Student: The target is the J domain of tetratricopeptide repeat and J domain-containing co-chaperone DNJ1, from Fusarium oxysporum f. sp. lycopersici.

Target sequence: DYYKVLGVENDADERQIKSAYRKQSKIFHPDKAAKQGIPKEEAEKKMASINEAYEVLSDPELRARFDRGD

Starting antibody Fv, numbered sequentially along each chain: VH: QVQLVQSGAEVKKPGSSVKVSCKASGYTFTDYFMHWVRQAPGQGLEWIGVILPEYDYTAYNQKFKGRATITADKSTSTAYMELSSLRSEDTAVYYCARREIPDDDSDEPDIVWGQGTLVTVSS VL: QIQLTQSPSSLSASVGDRVTITCSASSSVLEVYWYQQKPGKAPKAWIYKASNLESGVPSRFSGSGSGTDYTLTISSLQPEDFATYYCQQVLDDSLTFGGGTKVEIK

Structure prediction before any mutation:
């Protein structure tokens, strides 16, 4: 569930989605995460998940497909 | 002004558990990593683990995996660290610490420490 | 798992002395931080990324090093520098602190 991955509501607008993406990207960027004791592999997996969610939810057409269950 | 206020000192028997609290104020609790660190008497600092409350994300020092559980209550802006199967060597002052890594990698960390909680494990 | 060895574990020196303490890692680390702790108080951030002084830290303090070997130097020891100093590394799946160096003033 991409909404859960970004930590936003299902009715989030584009601004809220972009803000959530930017916030999580800063936190889980592997270089920043390592400074908090987070293993690099784990941070990379988290970033990949965050990037995928943003790719879908930031595109109106892809988001509509996701919401329909495609 | 950022403040971290910890629960009071505790005396525990071997084999029991302790749960130390850390109440945060003066900042957006969910946005920052909260670390737990301990210091045995006359000894150095030992990292236990960390939580990011917004996402309930935790990471632990391998030494404490299986014994330490770090949680947060967003509604009260309070972090908790529970340590089970206590031994005498777990006697220490336990600290919470909020650690911020600067956005532009400007390098200066902003770290705020709680006052510490003495946990004494004795028969 | 990375081990940090601080040396010496304690020292005693006179006001005005140059004091050097070391932090040696069992394998190369990316970044080393130093903390100052006075008795009964929580640690304070002191030096970040091996050589950068935290705000408010007197210029008599300096840090250096890379790879496995790091130092903290006090060029002219002052009475307020009585404290224990800890190094910390931040590379690996956990944060690791050195055992500390206690600095006492004669």
């Amino acid at each position: 569930d991409y909404y859960k991955v970004l930590g936003v509501e299902n009715d989030a607008d584009e601004r809220q989605i972009k803000s959530a993406y930017r916030k999580q990207s800063k936190i889980f960027h592997p270089d920043k995460a390592a400074k908090q004791g987070i293993p690099k592999e784990e941070a990379e997996k988290k970033m990949a998940s965050i990037n995928e969610a943003y790719e879908v939810l930031s595109d109106p057409e892809l988001r509509a497909r996701f919401d329909r269950g495609d | 002004q950022v403040q971290l206020v910890q629960s009071g000192a505790e005396v525990k028997k071997p084999g029991s558990s302790v749960k130390v609290s850390c109440k945060a104020s003066g900042y957006t609790f969910t946005d920052y990593f909260m670390h737990w660190v301990r210091q045995a008497p006359g000894q150095g600092l030992e990292w236990i683990g960390v939580i990011l409350p917004e996402y309930d994300y935790t990471a632990y020092n391998q030494k404490f995996k299986g014994r330490a559980t770090i949680t947060a209550d967003k509604s009260t802006s309070t972090a908790y660290m529970e340590l089970s199967s206590l031994r005498s060597e777990d006697t220490a002052v336990y600290y919470c610490a909020r650690r911020e890594i600067p956005d532009d990698d400007s390098d200066e960390p902003d770290i705020v420490w709680g006052q510490g909680t003495l946990v004494t494990v004795s028969s | 798992q990375i081990q940090l060895t601080q040396s010496p574990s304690s020292l005693s020196a006179s006001v005005g002395d140059r004091v050097t303490i070391t932090c040696s890692a069992s394998s190369s680390v990316l970044e080393v931080y130093w903390y100052q702790q006075k008795p009964g108080k929580a640690p304070k951030a002191w030096i970040y990324k091996a050589s950068n002084l935290e705000s408010g830290v007197p210029s008599r303090f300096s840090g250096s090093g890379s790879g496995t070997d790091y130092t903290l130097t006090i060029s002219s020891l002052q009475p307020e520098d009585f404290a224990t100093y800890y190094c910390q590394q931040v590379l690996d799946d956990s944060l690791t602190f050195g055992g500390g160096t206690k600095v006492e003033i004669k």

All structures and effects are computational predictions, unconfirmed by experiment.

What does light E31->W do? The glutamate lies against target K35 in a salt bridge.

Tutor: The predicted effect is strongly negative, and the variant cannot be placed reliably. Tryptophan adds bulk and removes the charge that probably helps hold this lysine.

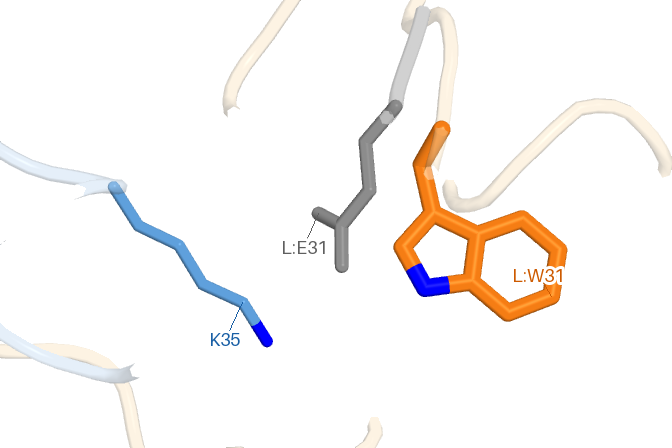
Light E31->W overlaid on the parent pose near target K35, with the old side chain gray, the new orange and target residues blue. These views use one predicted model apiece and draw its polar contacts as dashes; some don't hold up in repeat predictions, and the text doesn't count them.

Student: What about heavy Y55->M + light V90->W? These rest against target Q24 and K35, respectively.

Tutor: The pair is predicted to diminish binding greatly, leaving no dependable structure. Tryptophan may crowd target K35, but either mutation could be responsible.

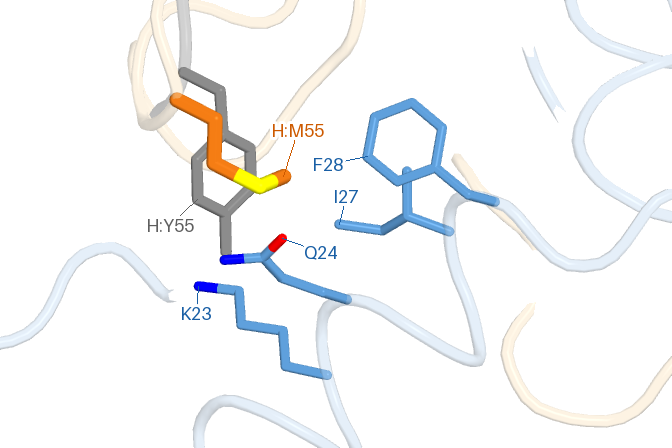
Heavy Y55->M with target K23, Q24, I27 and F28.

Student: And heavy Y57->K + light L95->Y? The tyrosine contacts target F28 and I38 and hydrogen-bonds to E42; the leucine meets target G37.

Tutor: This is predicted to be highly deleterious, with the binding geometry unresolved. Lysine may suit the hydrophobic patch poorly, or the new tyrosine may lack room.

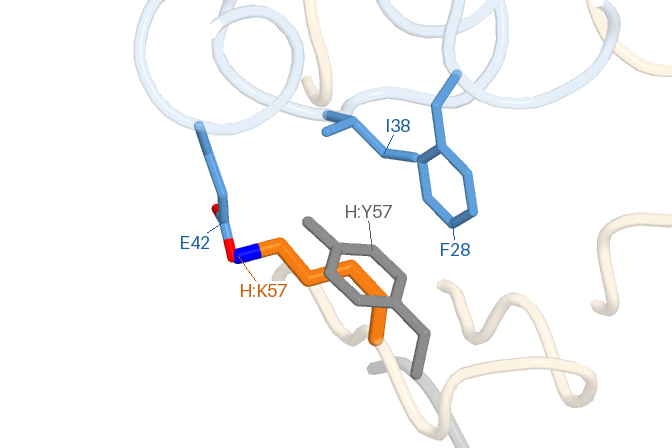
Heavy Y57->K overlaid on the parent pose, with target F28, I38 and E42.

Student: Heavy D103 forms a salt bridge with target K26 and a backbone hydrogen bond to K32. How does heavy D103->S + light L95->F fare, again changing the leucine at target G37?

Tutor: Predicted binding diminishes sharply, and no convincing pose emerges. Lost charge and added bulk are both plausible causes.

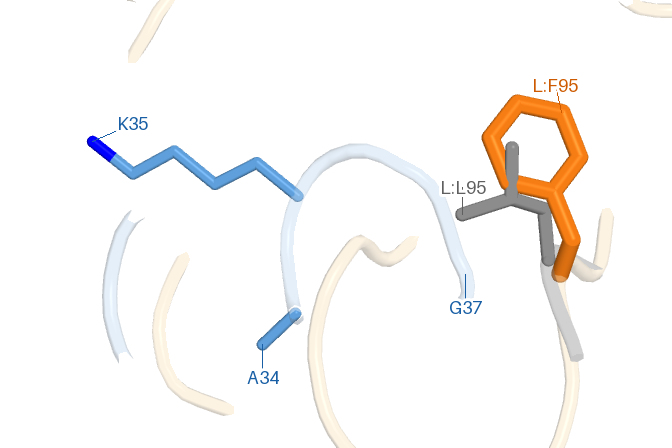
Light L95->F overlaid on the parent pose, with target A34, K35 and G37.

Student: What of light S94->N + L95->H? The serine only grazes target G37, where the leucine sits.

Tutor: The predicted effect is negative. Light N94 brushes target P39, and light H95 hydrogen-bonds to the backbone of target G37. Target K23 switches salt-bridge partners from heavy D31 to E54, while heavy H35 loses target Q36. The rearrangement may cost more than the new bond supplies.

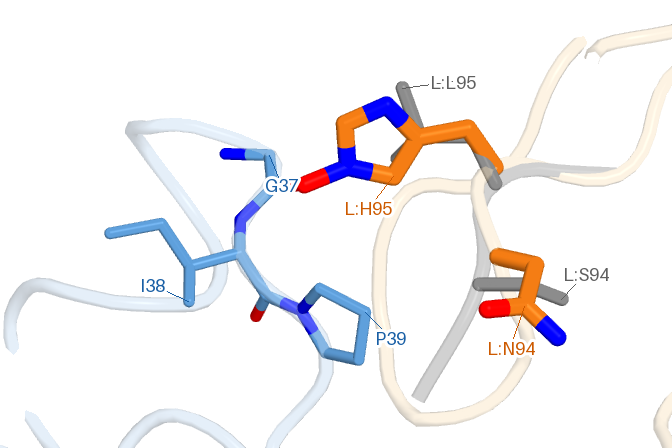
Light S94->N + L95->H with target G37, I38 and P39, the parent overlaid on the new pose.

Student: Heavy D103 and D105 pair with target K26 and K35. What happens with heavy D103->N + D105->N?

Tutor: It is predicted to be strongly deleterious and yields no reliable complex. Asparagine roughly preserves aspartate's shape, suggesting that charge matters at one or both positions.

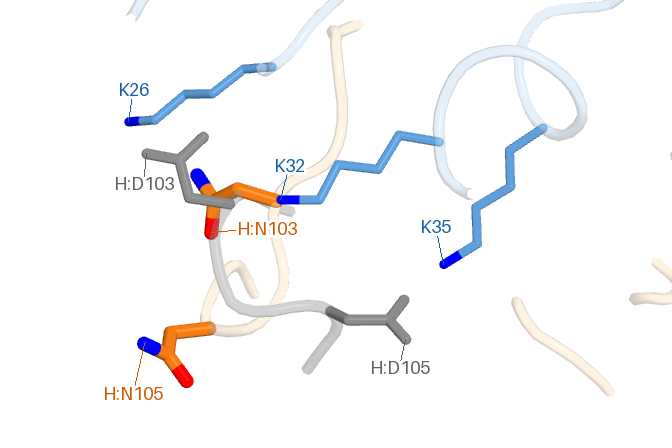
Heavy D103->N + D105->N with target K26, K32 and K35.

Student: How about heavy Y57->F? The ring touches target F28 and I38, and the hydroxyl bonds to E42.

Tutor: This is predicted to boost binding, and the variant becomes the parent sequence. Heavy F57 gives up the hydrogen bond, keeps both hydrophobic contacts and reaches target K46. Heavy A59 also meets target I38, and heavy R99 bonds to the backbone of target K35. A wholly nonpolar ring seems to suit this patch, perhaps because the hydroxyl's bond does not repay its removal from water.

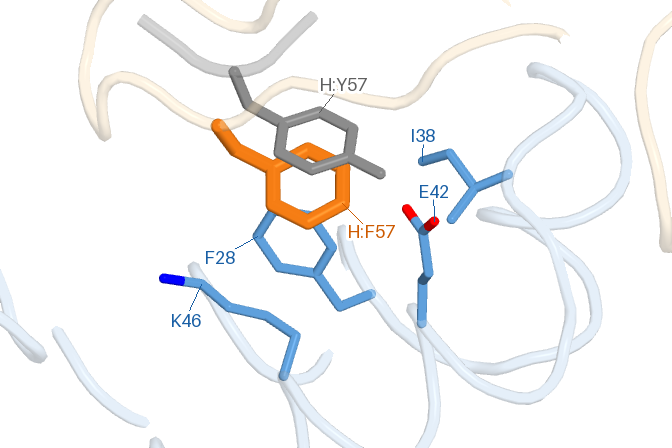
Heavy Y57->F with target F28, I38, E42 and K46.

Student: And heavy Y55->Q + I101->W, replacing residues that touch target Q24 and K35, respectively?

Tutor: Together they are predicted to diminish binding. Heavy Q55 hydrogen-bonds to target Q24 and K46, and heavy W101 retains target K35. However, heavy D103 loses its salt bridge to target K32, and light E31 its packing against target K35. Tryptophan may disturb these neighbors, though its effect is not isolated.

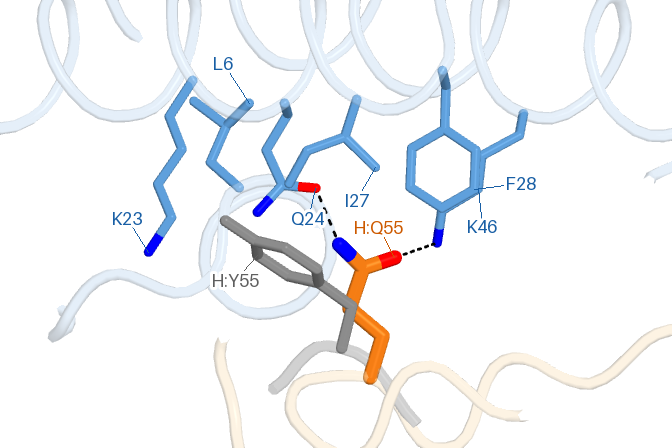
Heavy Y55->Q with nearby target residues including Q24, F28 and K46.

Student: What does heavy D103->N do alone? In the parent sequence, the aspartate bridges to target K26 and K32.

Tutor: Its predicted effect is negative. The asparagine makes no stable target contact, and heavy I101 slips off target K35. The negative charge probably anchors this loop among the lysines.

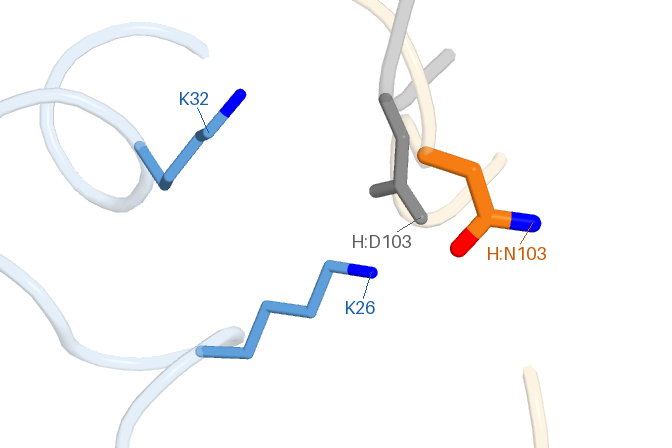
Heavy D103->N with target K26 and K32.

Student: What about light D93->S + S94->R? Both old residues skim target G37, and the aspartate also skims P39.

Tutor: A large negative effect is predicted. Light S93 contacts target P39 and bonds to the K40 backbone, while light R94 hardly engages. Heavy D103 loses its bridge to target K26, and heavy I101 loses target K35. Making the loop more positive may be unfavorable against this lysine-rich surface.

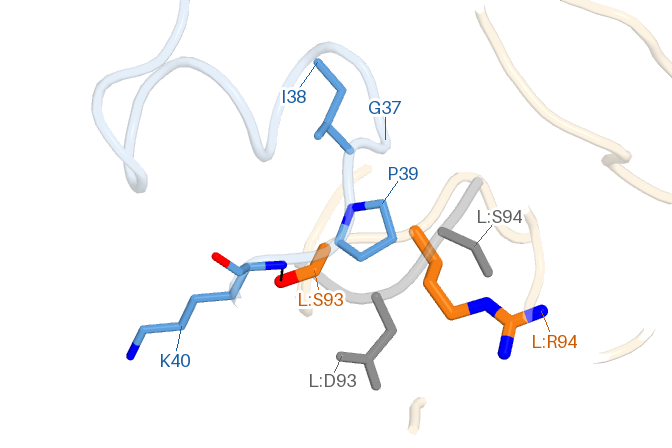
Light D93->S + S94->R with target G37, I38, P39 and K40, the parent overlaid on the new pose.

Student: And heavy Y55->H, where tyrosine leans on target Q24?

Tutor: It is predicted to be deleterious. Histidine hydrogen-bonds to target Q24 and adds contacts with F28 and K46, so the contacts do not explain the result.

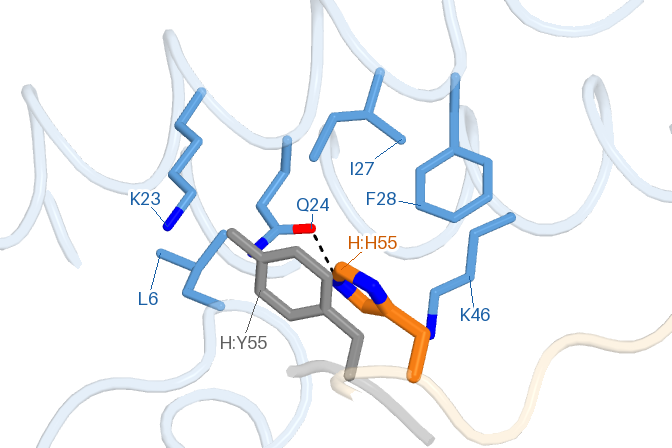
Heavy Y55->H with nearby target residues including Q24, F28 and K46.

Student: Heavy F57 touches target F28, I38 and K46, while light D92 shares a backbone hydrogen bond with target K40. How does heavy F57->H + light D92->R compare?

Tutor: It is predicted to diminish binding substantially. Histidine keeps target F28 and I38 and hydrogen-bonds to E42. Arginine keeps the backbone bond but brings positive charge beside target K40. Salt bridges from heavy K65 and D103 to target E42 and K26 disappear. Repulsion and a more polar ring could both contribute.

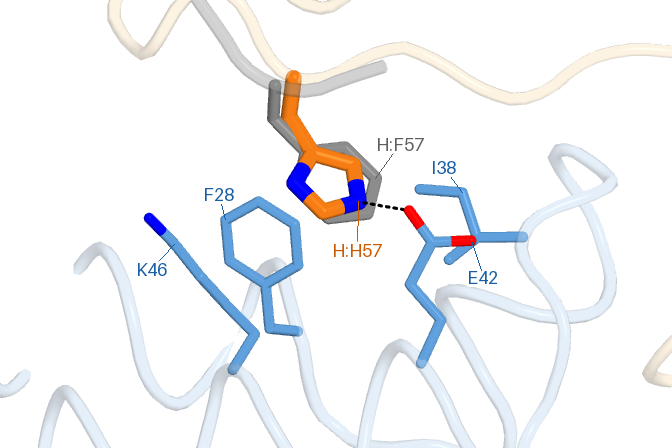
Heavy F57->H with target F28, I38, E42 and K46.

Student: What follows from light L91->G + D92->S? The leucine scarcely reaches target A34, and the aspartate has that backbone bond to target K40.

Tutor: The predicted effect is positive, and both mutations join the parent sequence. Light G91 remains marginal at target A34, and light S92 has no persistent contact, so contacts offer no explanation. The loop might simply be less strained.

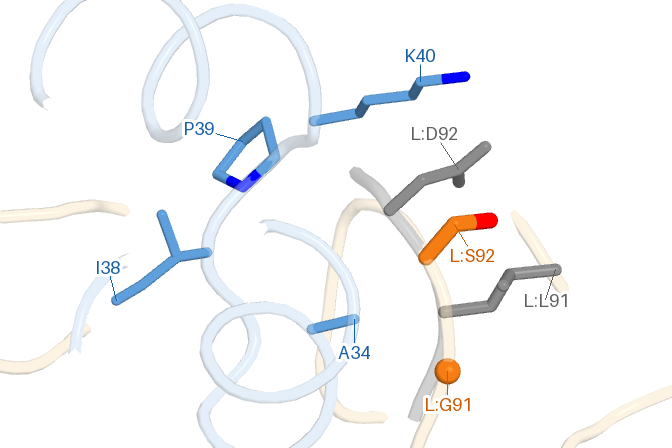
Light L91->G + D92->S with target A34, I38, P39 and K40.

Student: And heavy L52->Y + light L95->S? The heavy leucine covers target I27 and F28; the light one now meets target Q36 and G37.

Tutor: This variant is predicted to be beneficial and becomes the parent sequence. Tyrosine keeps target I27 and F28, while serine sits against target G37 with a backbone-to-backbone hydrogen bond. Heavy F33 gains target F28, heavy V50 replaces A59 against target I38, and heavy W47 shifts from target G37 to P39. The ring may fill the hydrophobic patch better, and serine may allow a closer approach, but neither can be credited separately.

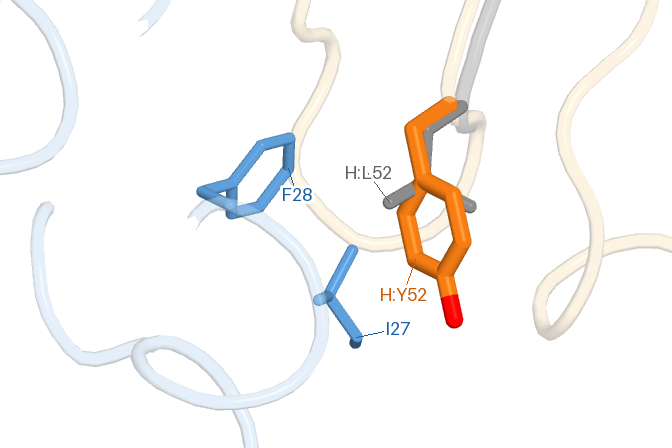
Heavy L52->Y with target I27 and F28.

Student: What about heavy F33->T + light D93->L? The phenylalanine contacts target I27, F28, Q36 and I38; the aspartate just brushes target G37 and P39.

Tutor: The predicted effect is strongly negative. Threonine retains only target I38, leucine grazes target P39 and E41, and heavy H35 shifts its bond to the backbone of target Q36. Losing the central ring is a likely cause, though the light mutation may contribute.

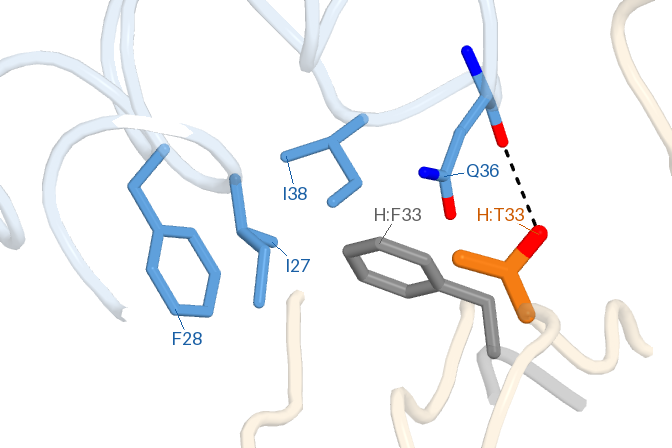
Heavy F33->T with target I27, F28, Q36 and I38.

Student: Which design is best overall?

Tutor: It carries heavy L52->Y + Y57->F and light L91->G + D92->S + L95->S, together predicted to boost binding greatly over the start.

Final sequence: VH: QVQLVQSGAEVKKPGSSVKVSCKASGYTFTDYFMHWVRQAPGQGLEWIGVIYPEYDFTAYNQKFKGRATITADKSTSTAYMELSSLRSEDTAVYYCARREIPDDDSDEPDIVWGQGTLVTVSS VL: QIQLTQSPSSLSASVGDRVTITCSASSSVLEVYWYQQKPGKAPKAWIYKASNLESGVPSRFSGSGSGTDYTLTISSLQPEDFATYYCQQVGSDSSTFGGGTKVEIK

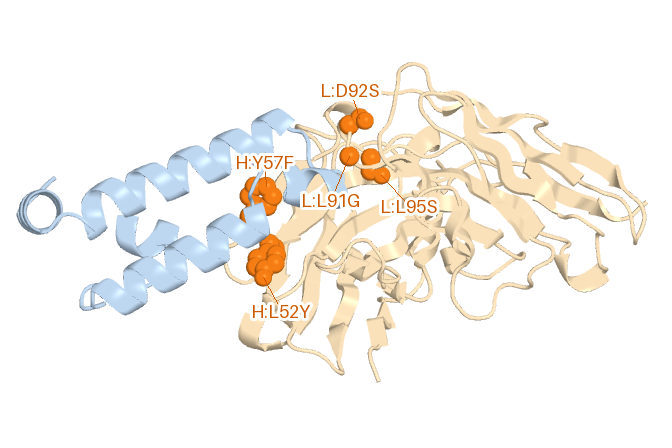
The final complex, with the target pale blue, the binder pale orange and mutated side chains as orange spheres.

Student: What does this target want from a binder?

Tutor: The predictions favor aromatic rings at heavy 33, 52 and 57 over target I27, F28 and I38, most clearly phenylalanine at heavy 57. They also favor keeping heavy Y55 at target Q24 and heavy H35 bonded to target Q36. Acidic side chains suit the lysines: heavy D103 for target K26, and heavy D105 and light E31 for target K35. Small residues are favored at light 91, 92 and 95, although that evidence comes from paired mutations.

The predictions argue against neutralizing those acids and, less directly, against positive charge in light CDR3 or large rings at light 90 and 95. An extra hydrogen bond alone is a poor guide to predicted binding.